Designing a minibinder against a putative cyanobacterial endonuclease

The target is a protein from Cyanobacteriota annotated as a putative endonuclease involved in recombination; the sequence used here may be a single domain of it.

Target sequence: MVLVLGFDPGRDKCGLALVETTGEIIEQQVVNSEEVISTLNNWLSRYVVGKMVMGNQTTASQWKEKLTASFATIPIEMVDERNSSLEARDRYWELYPARGLSALIPKGMRLPPRPIDDIVAIILVERSRDAI

Starting binder, 77 residues: LLELVRAIFREFQPFLRENLRRRERVIEELREKAKRDEYDREEYEEYKRMKRRNIRWSRRVIRLFKELIRRLERIEQ

Predicted complex (target, then binder):
């Protein structure tokens, strides 16, 4: 079973996701930037990853170099991440329907209660499936 | 009924204030990322627009709760 790794790079925090070709989410995690390589080593010891997908923003080339140096056998695909944070906000509430007092706020006005960089990573994988 | 409405409002009003504070923190983070060219400036502007809508909605809801409470107080007294 071959998985696709999604990566949303950031200066302080990064989003990571492992997604099956069917769309099933196997792992998702928000990590500190200094923990990215160790987290990926852990996942690669347990899963077969066929490619990495990451956003094409300013910090991407630095991260692409780091990931290539650490994981040379895994190809890295760059994907347009425009508006991915807004999409991730809406996706959060689809994955985790609002409960309690949050449910009283209209969906378009809700703010997720935690960082959602992991959901951005999932969206990047989904965008790579639609791109060639 | 009055005590139920009071109880809901006591929880909801501070919840709305904290929601706004969280939104302000997210917008400031996005502003800093946009300065470093790490983030879509249009997404930053959209989050500011969402904040303005949230403020207007929250104020209206708070006013409606307060008016409902005042009307119920007159009926029960």
């Amino acid at each position: 079973m071959v998985l696709v790794l999604g990566f949303d790079p950031g200066r302080d925090k990064c989003g990571l996701a492992l997604v099956e070709t069917t769309g099933e989410i196997i792992e998702q995690q928000v990590v500190n930037s200094e923990e990215v390589i160790s987290t990926l080593n852990n996942w690669l010891s347990r899963y077969v990853v066929g490619k990495m997908v990451m956003g094409n923003q300013t910090t991407a080339s630095q991260w692409k170099e780091k990931l290539t140096a650490s994981f040379a056998t895994i190809p890295i695909e760059m994907v347009d991440e425009r508006n991915s944070s807004l999409e991730a906000r809406d996706r959060y509430w689809e994955l985790y329907p609002a409960r309690g007092l949050s449910a009283l706020i209209p969906k378009g006005m809700r703010l997720p209660p935690r960082p959602i960089d992991d959901i951005v990573a999932i969206i990047l994988v989904e965008r790579s499936r639609d791109a060639i | 009924l009055l005590e139920l409405v009071r109880a809901i409002f006591r929880e909801f009003q501070p919840f709305l204030r904290e929601n706004l504070r969280r939104r302000e923190r997210v917008i400031e983070e996005l502003r800093e990322k946009a300065k470093r060219d790490e983030y879509d400036r249009e997404e930053y502007e959209e989050y500011k627009r969402m904040k303005r809508r949230n403020i207007r909605w929250s104020r209206r809801v708070i006013r409606l709760f307060k008016e409902l409470i005042r009307r119920l107080e007159r009926i029960e007294q």

The site has two main parts. One is a largely hydrophobic stretch from target Leu101 to Pro113, running from a helix into a loop. The other is more polar, comprising the target loop Asn56 to Thr58 and the segment Glu81 to Leu86, where a helix begins. The binder lays two helices across this surface.

All structures and outcomes here are computed rather than measured, with each mutation's effect judged from a modelled interface. Each mutant is compared with the parent, meaning the best design up to that point.

1. R23A + D40F. In the binder's first helix, Arg23 touches target Leu111 and hydrogen-bonds to the Met109 backbone; in its second, Asp40 only grazes target Gln57. Computed binding goes up sharply, and this mutant becomes the parent. Ala23 still meets target Leu111, Phe40 rests against target Gln57 and Glu81, and binder Asn19 now bonds to the target's Met109 backbone. The ring may add useful buried surface while alanine lets the loop settle, but neither mutation can be credited alone.

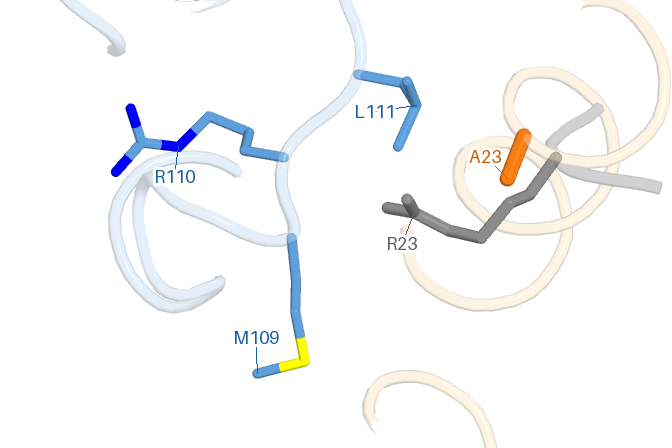
R23A beside target Met109, Arg110 and Leu111, with the old side chain gray, the new one orange and target residues blue. The close-ups each come from a single predicted structure, whose polar contacts are dashed; a bond that most other predictions lack is treated as absent in the text.

2. F15M + E43W. Binder Phe15 lies against target Leu101 and Ser102, while binder Glu43 contacts target Asn83 and hydrogen-bonds to the backbone of Ser85 and Leu86. The result is a predicted loss, so the parent stays. Met15 keeps the same partners. Trp43 bonds to target Asn83 but gives up the backbone bonds, and binder Tyr47 loses its bonds to target Ser85. Disruption of this polar network is the likely cost.

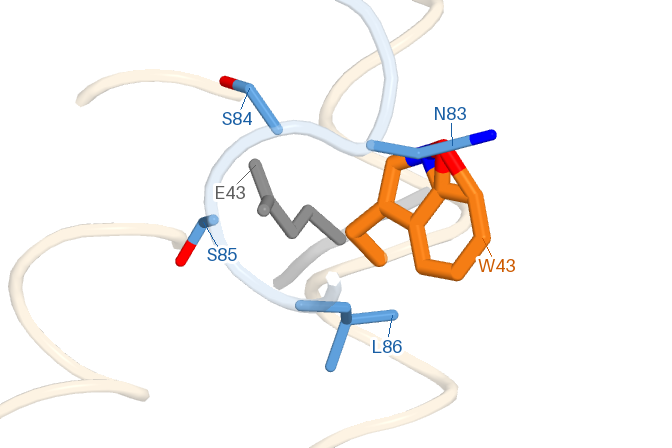
E43W with target Asn83, Ser84, Ser85 and Leu86.

3. E43Y. Binder Glu43, with its bonds to the backbone of target Ser85 and Leu86, now changes alone. Computed binding falls steeply, and the mutation is dropped. The binder cannot be placed reliably, so there are no new contacts to interpret. The first turn of a helix exposes backbone NH groups that suit a carboxylate, and tyrosine probably cannot fill that role.

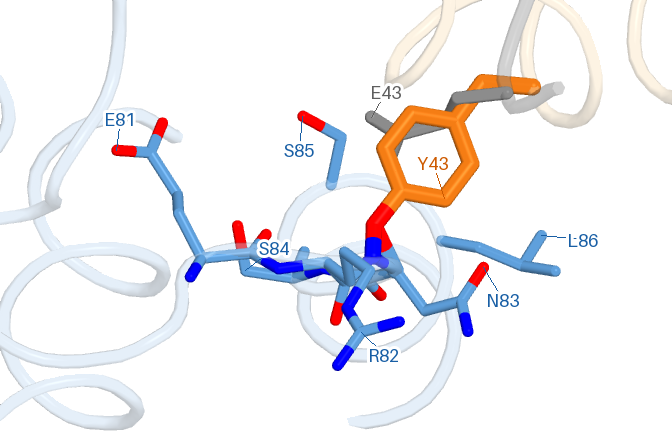
E43Y with the target segment Glu81 to Leu86.

4. Y39M. Binder Tyr39, early in the second helix, hydrogen-bonds to target Asn56 and touches Arg82. This mutant brings a predicted gain and becomes the parent. Met39 lacks the hydrogen bond but fits among target Asn56, Gln57, Glu81 and Arg82. Even polar residues offer carbon surfaces, and a nonaromatic chain may follow them better than a rigid ring.

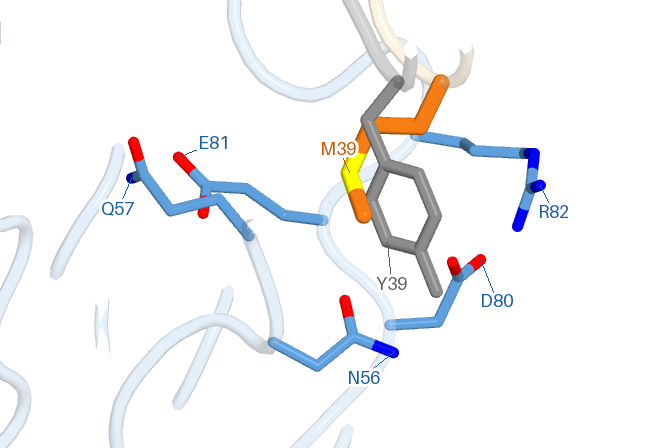
Y39M among target Asn56, Gln57, Glu81 and Arg82.

5. E43K + R53K. In this parent, Glu43 bonds to the backbone of target Ser84, Ser85 and Leu86, and Arg53, farther along the same binder helix, just brushes target Met109. A large predicted loss follows, and neither mutation is kept. The modelled complex is too uncertain to read. A positive charge should be unwelcome at the start of the target helix, although a contribution from R53K cannot be excluded.

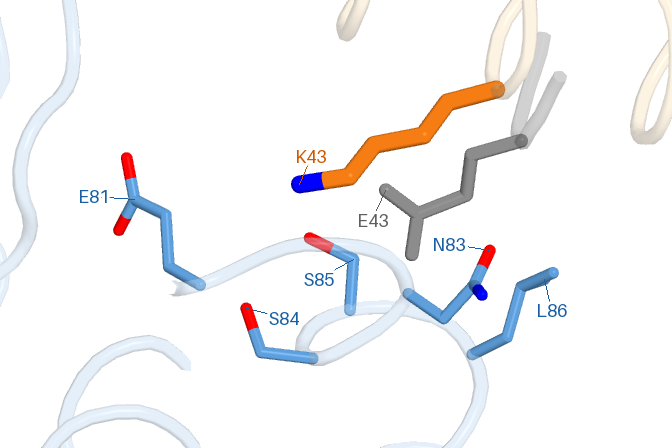
E43K near target Glu81 and Asn83 to Leu86.

6. N19I + N54I. Binder Asn19 hydrogen-bonds to the backbone of target Met109 and Leu111, and binder Asn54 reaches that Met109 backbone from the second helix. Computed binding goes down, leaving the parent in place. Ile19 makes only glancing contact with the loop, while Ile54 touches target Met109 without bonding. Despite its oily side chains, this loop appears to need polar partners for its backbone.

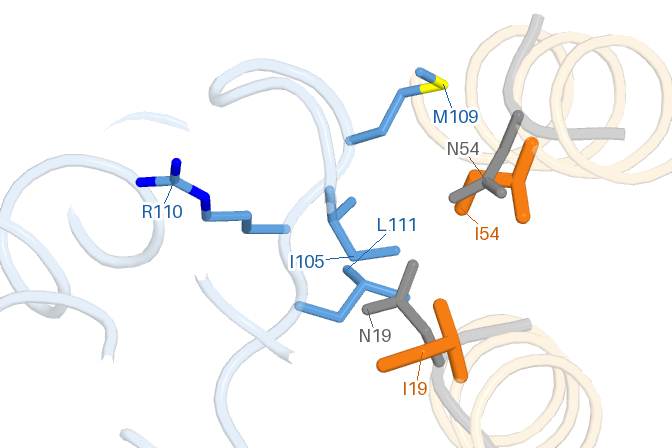
N19I + N54I around target Ile105, Met109, Arg110 and Leu111.

7. A23M. Binder Ala23 sits against target Leu111. Predicted binding is essentially unchanged, so alanine stays. Met23 also reaches target Met109, but binder Asn19 and Met50 no longer lean on target Leu111. The longer chain may simply trade one contact for another.

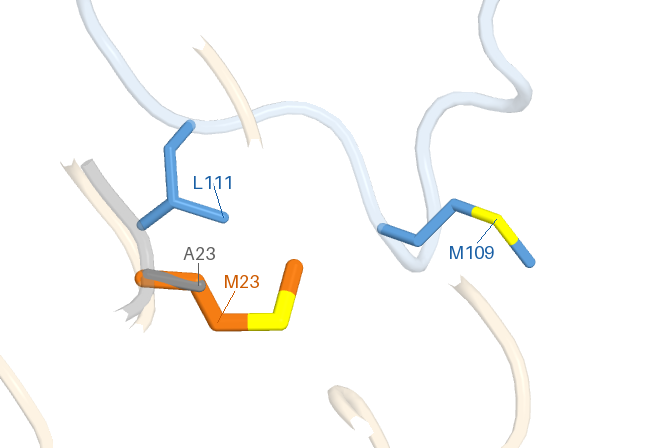
A23M next to target Met109 and Leu111.

8. M39L. Binder Met39 contacts target Asn56, Gln57, Glu81 and Arg82. Computed binding holds steady, and the parent is retained. Leu39 keeps all these partners except Gln57, suggesting that either aliphatic side chain fills the space adequately.

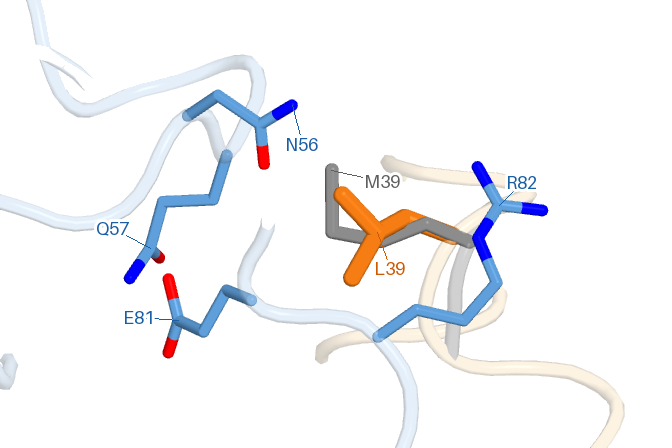
M39L among target Asn56, Gln57, Glu81 and Arg82.

9. N19V + R22W. Binder Asn19 bonds to the backbone of target Met109 and Leu111; a helical turn away, binder Arg22 bonds to that Leu111 backbone and touches target Pro113. The predicted loss is large, and the pair is discarded. In a shifted pose, Val19 meets target Leu111 and Pro113, and Trp22 lies along target Pro113 to Pro115. Neither bonds to the backbone, and binder Glu29 ends up near the like-charged target Asp117. The lost bonds may have held the helix in register.

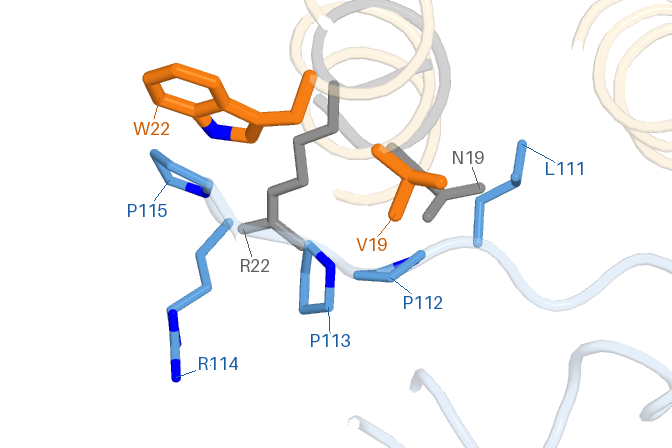
N19V + R22W with target Leu111 to Pro115, the old binder superimposed on the new pose.

10. E42Q + E43L. Binder Glu42 skims target Asn83, while its neighbour Glu43 bonds to the start of the target helix. Computed binding drops far below that of the parent, which stands. Gln42 has no consistent partner, and Leu43 touches target Ser85 and Leu86 without hydrogen bonds. As with the other replacements of Glu43, the missing carboxylate is the likeliest explanation.

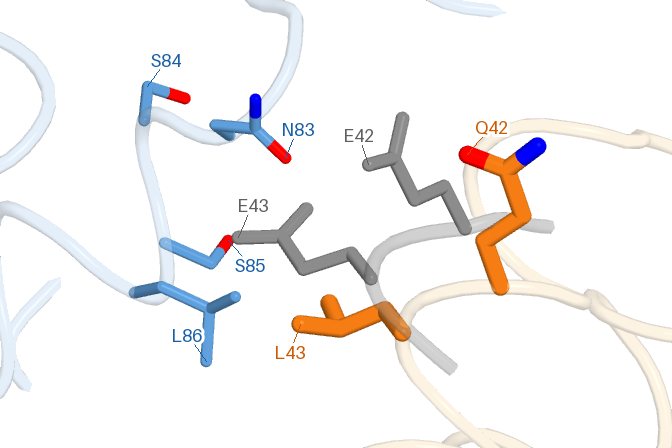
E42Q + E43L beside target Asn83 to Leu86.

11. F15I + Y47A. Binder Phe15 touches target Leu101, Ser102 and Ile105. Binder Tyr47 bonds to the backbone of target Ser85 and lies against Leu86 and Arg89. Computed binding goes up, and both mutations pass into the new parent. Ile15 touches only target Leu101, and Ala47 has no lasting contact, but binder Ile8 now reaches target Leu101 and binder Glu43 adds a bond to the target's Asn83 backbone. Removing bulk may let the helices seat better, though the separate effects are unknown.

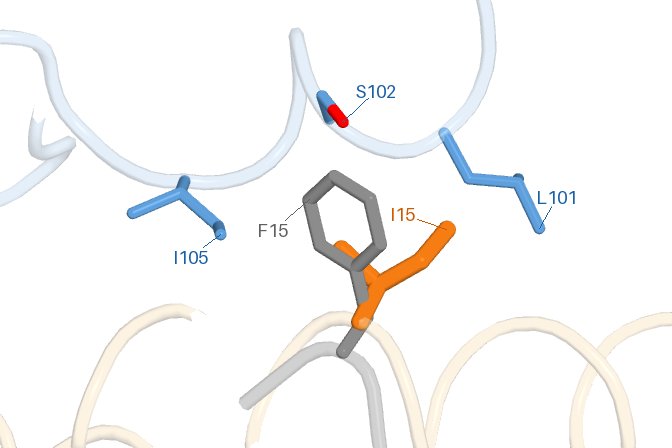
F15I with target Leu101, Ser102 and Ile105.

12. N19W. Binder Asn19 touches target Ile105 and bonds to the backbone of Met109 and Leu111. This mutant shows a large predicted loss and is set aside. Trp19 spreads across target Trp93, Ile105 and Met109 to Leu111, yet the backbone bonds disappear, as does that of binder Asn54. Because position 19 changes alone, this is the clearest sign that broader contact does not replace the small amide's bonds.

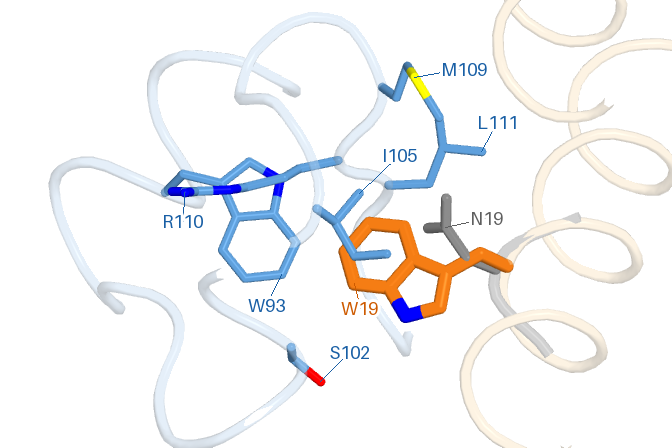
N19W among target Trp93, Ile105 and Met109 to Leu111.

13. W57F. Binder Trp57, in the second helix, covers target Leu104, Ile105, Pro106 and Met109. There is no appreciable predicted gain or loss, and tryptophan remains. Phe57 keeps all but Leu104, and binder Arg53 gains contact with target Met109. A smaller aromatic ring seems sufficient for this patch.

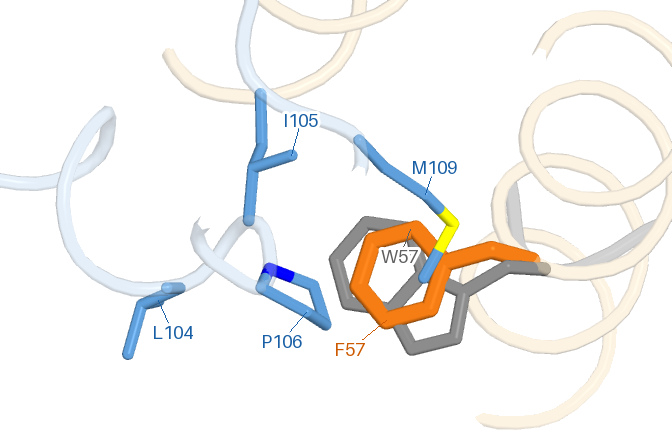
W57F against target Leu104, Ile105, Pro106 and Met109.

14. R22I + E42T. Binder Arg22 runs along target Leu111 to Pro113 and bonds to the Leu111 backbone; binder Glu42 lightly touches target Asn83. Computed binding stays about level, and the parent carries on. Ile22 contacts only target Leu111, and Thr42 remains peripheral. Arg22's bond therefore looks dispensable, which points to the loss of Asn19 or the bulk of Trp22 as the trouble in mutant 9.

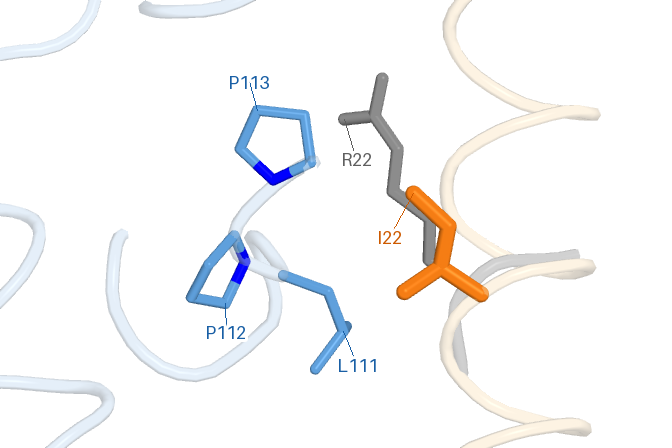
R22I alongside target Leu111, Pro112 and Pro113.

15. N19F + R22M. Binder Asn19 and Arg22 both bond to the backbone of target Leu111, and Asn19 also to that of Met109. Computed binding goes down heavily, so neither mutation is carried forward. Met22 preserves arginine's nonpolar contacts, while Phe19 meets target Trp93, Ile105, Arg110 and Leu111 without hydrogen bonds. Since position 22 tolerates isoleucine, N19F is the more probable cause.

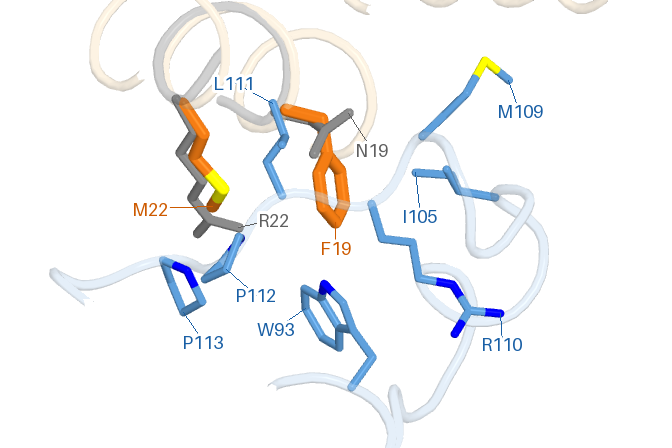
N19F + R22M with target Trp93, Ile105 and Met109 to Pro113.

16. L16F + R36K. In the binder's first helix, Leu16 rests on target Ile105, and Arg36 sits near another positive charge, target Arg11. The pair gives a predicted loss and is not kept. Phe16 finds no stable contact, while Lys36 is clear of target Arg11 and grazes Thr58 and Thr59. Losing the leucine's hydrophobic contact may outweigh any relief of repulsion.

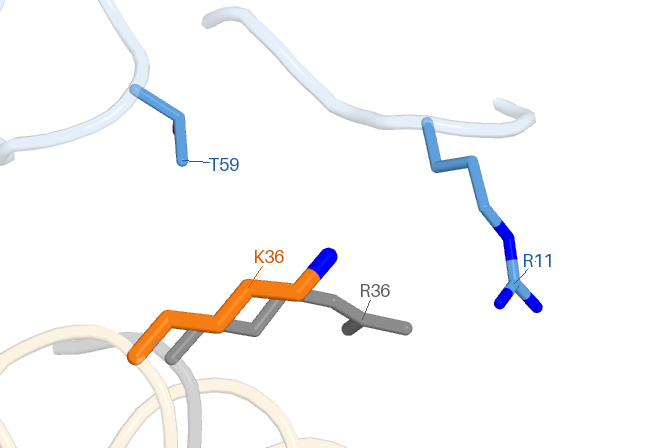
R36K near target Arg11 and Thr59.

The best design of the series is mutant 11, which carries F15I + R23A + Y39M + D40F + Y47A. Its computed binding is far above that of the starting binder, and its interface is predicted with confidence.

Final sequence: LLELVRAIFREFQPILRENLRRAERVIEELREKAKRDEMFREEYEEAKRMKRRNIRWSRRVIRLFKELIRRLERIEQ

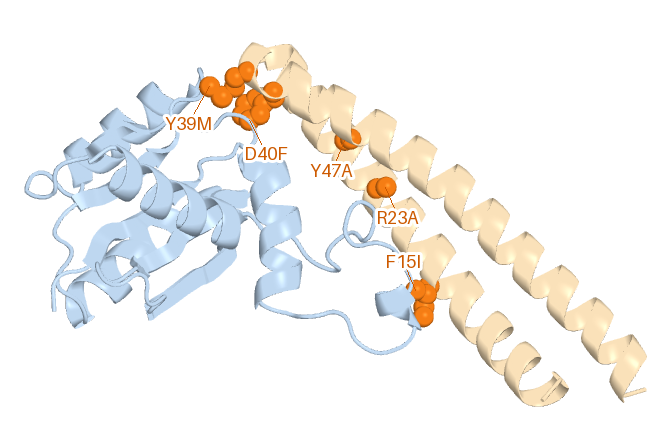
The whole final complex, with the target pale blue, the binder pale orange and side chains that differ from the start as orange spheres.

Above all, the predictions favor a binder that hydrogen-bonds to the target's exposed backbone. Binder position 43 wants glutamate facing target Asn83 to Leu86, and position 19 wants asparagine facing target Met109 and Leu111, probably supported by binder Asn54. Every mutant that replaces Glu43 or Asn19 shows a predicted loss.

Around these anchors, the predictions favor well-fitted nonpolar side chains: methionine or leucine at binder position 39, tryptophan or phenylalanine at 57, and probably leucine at 16. Binder Ala23 with Phe40, and Ile15 with Ala47, are favored as pairs, while positions 22, 23 and 42 allow some variation. The changes to avoid are hydrophobic or aromatic residues at either anchor and, most likely, a positive charge at 43, even when the new side chain touches more of the target.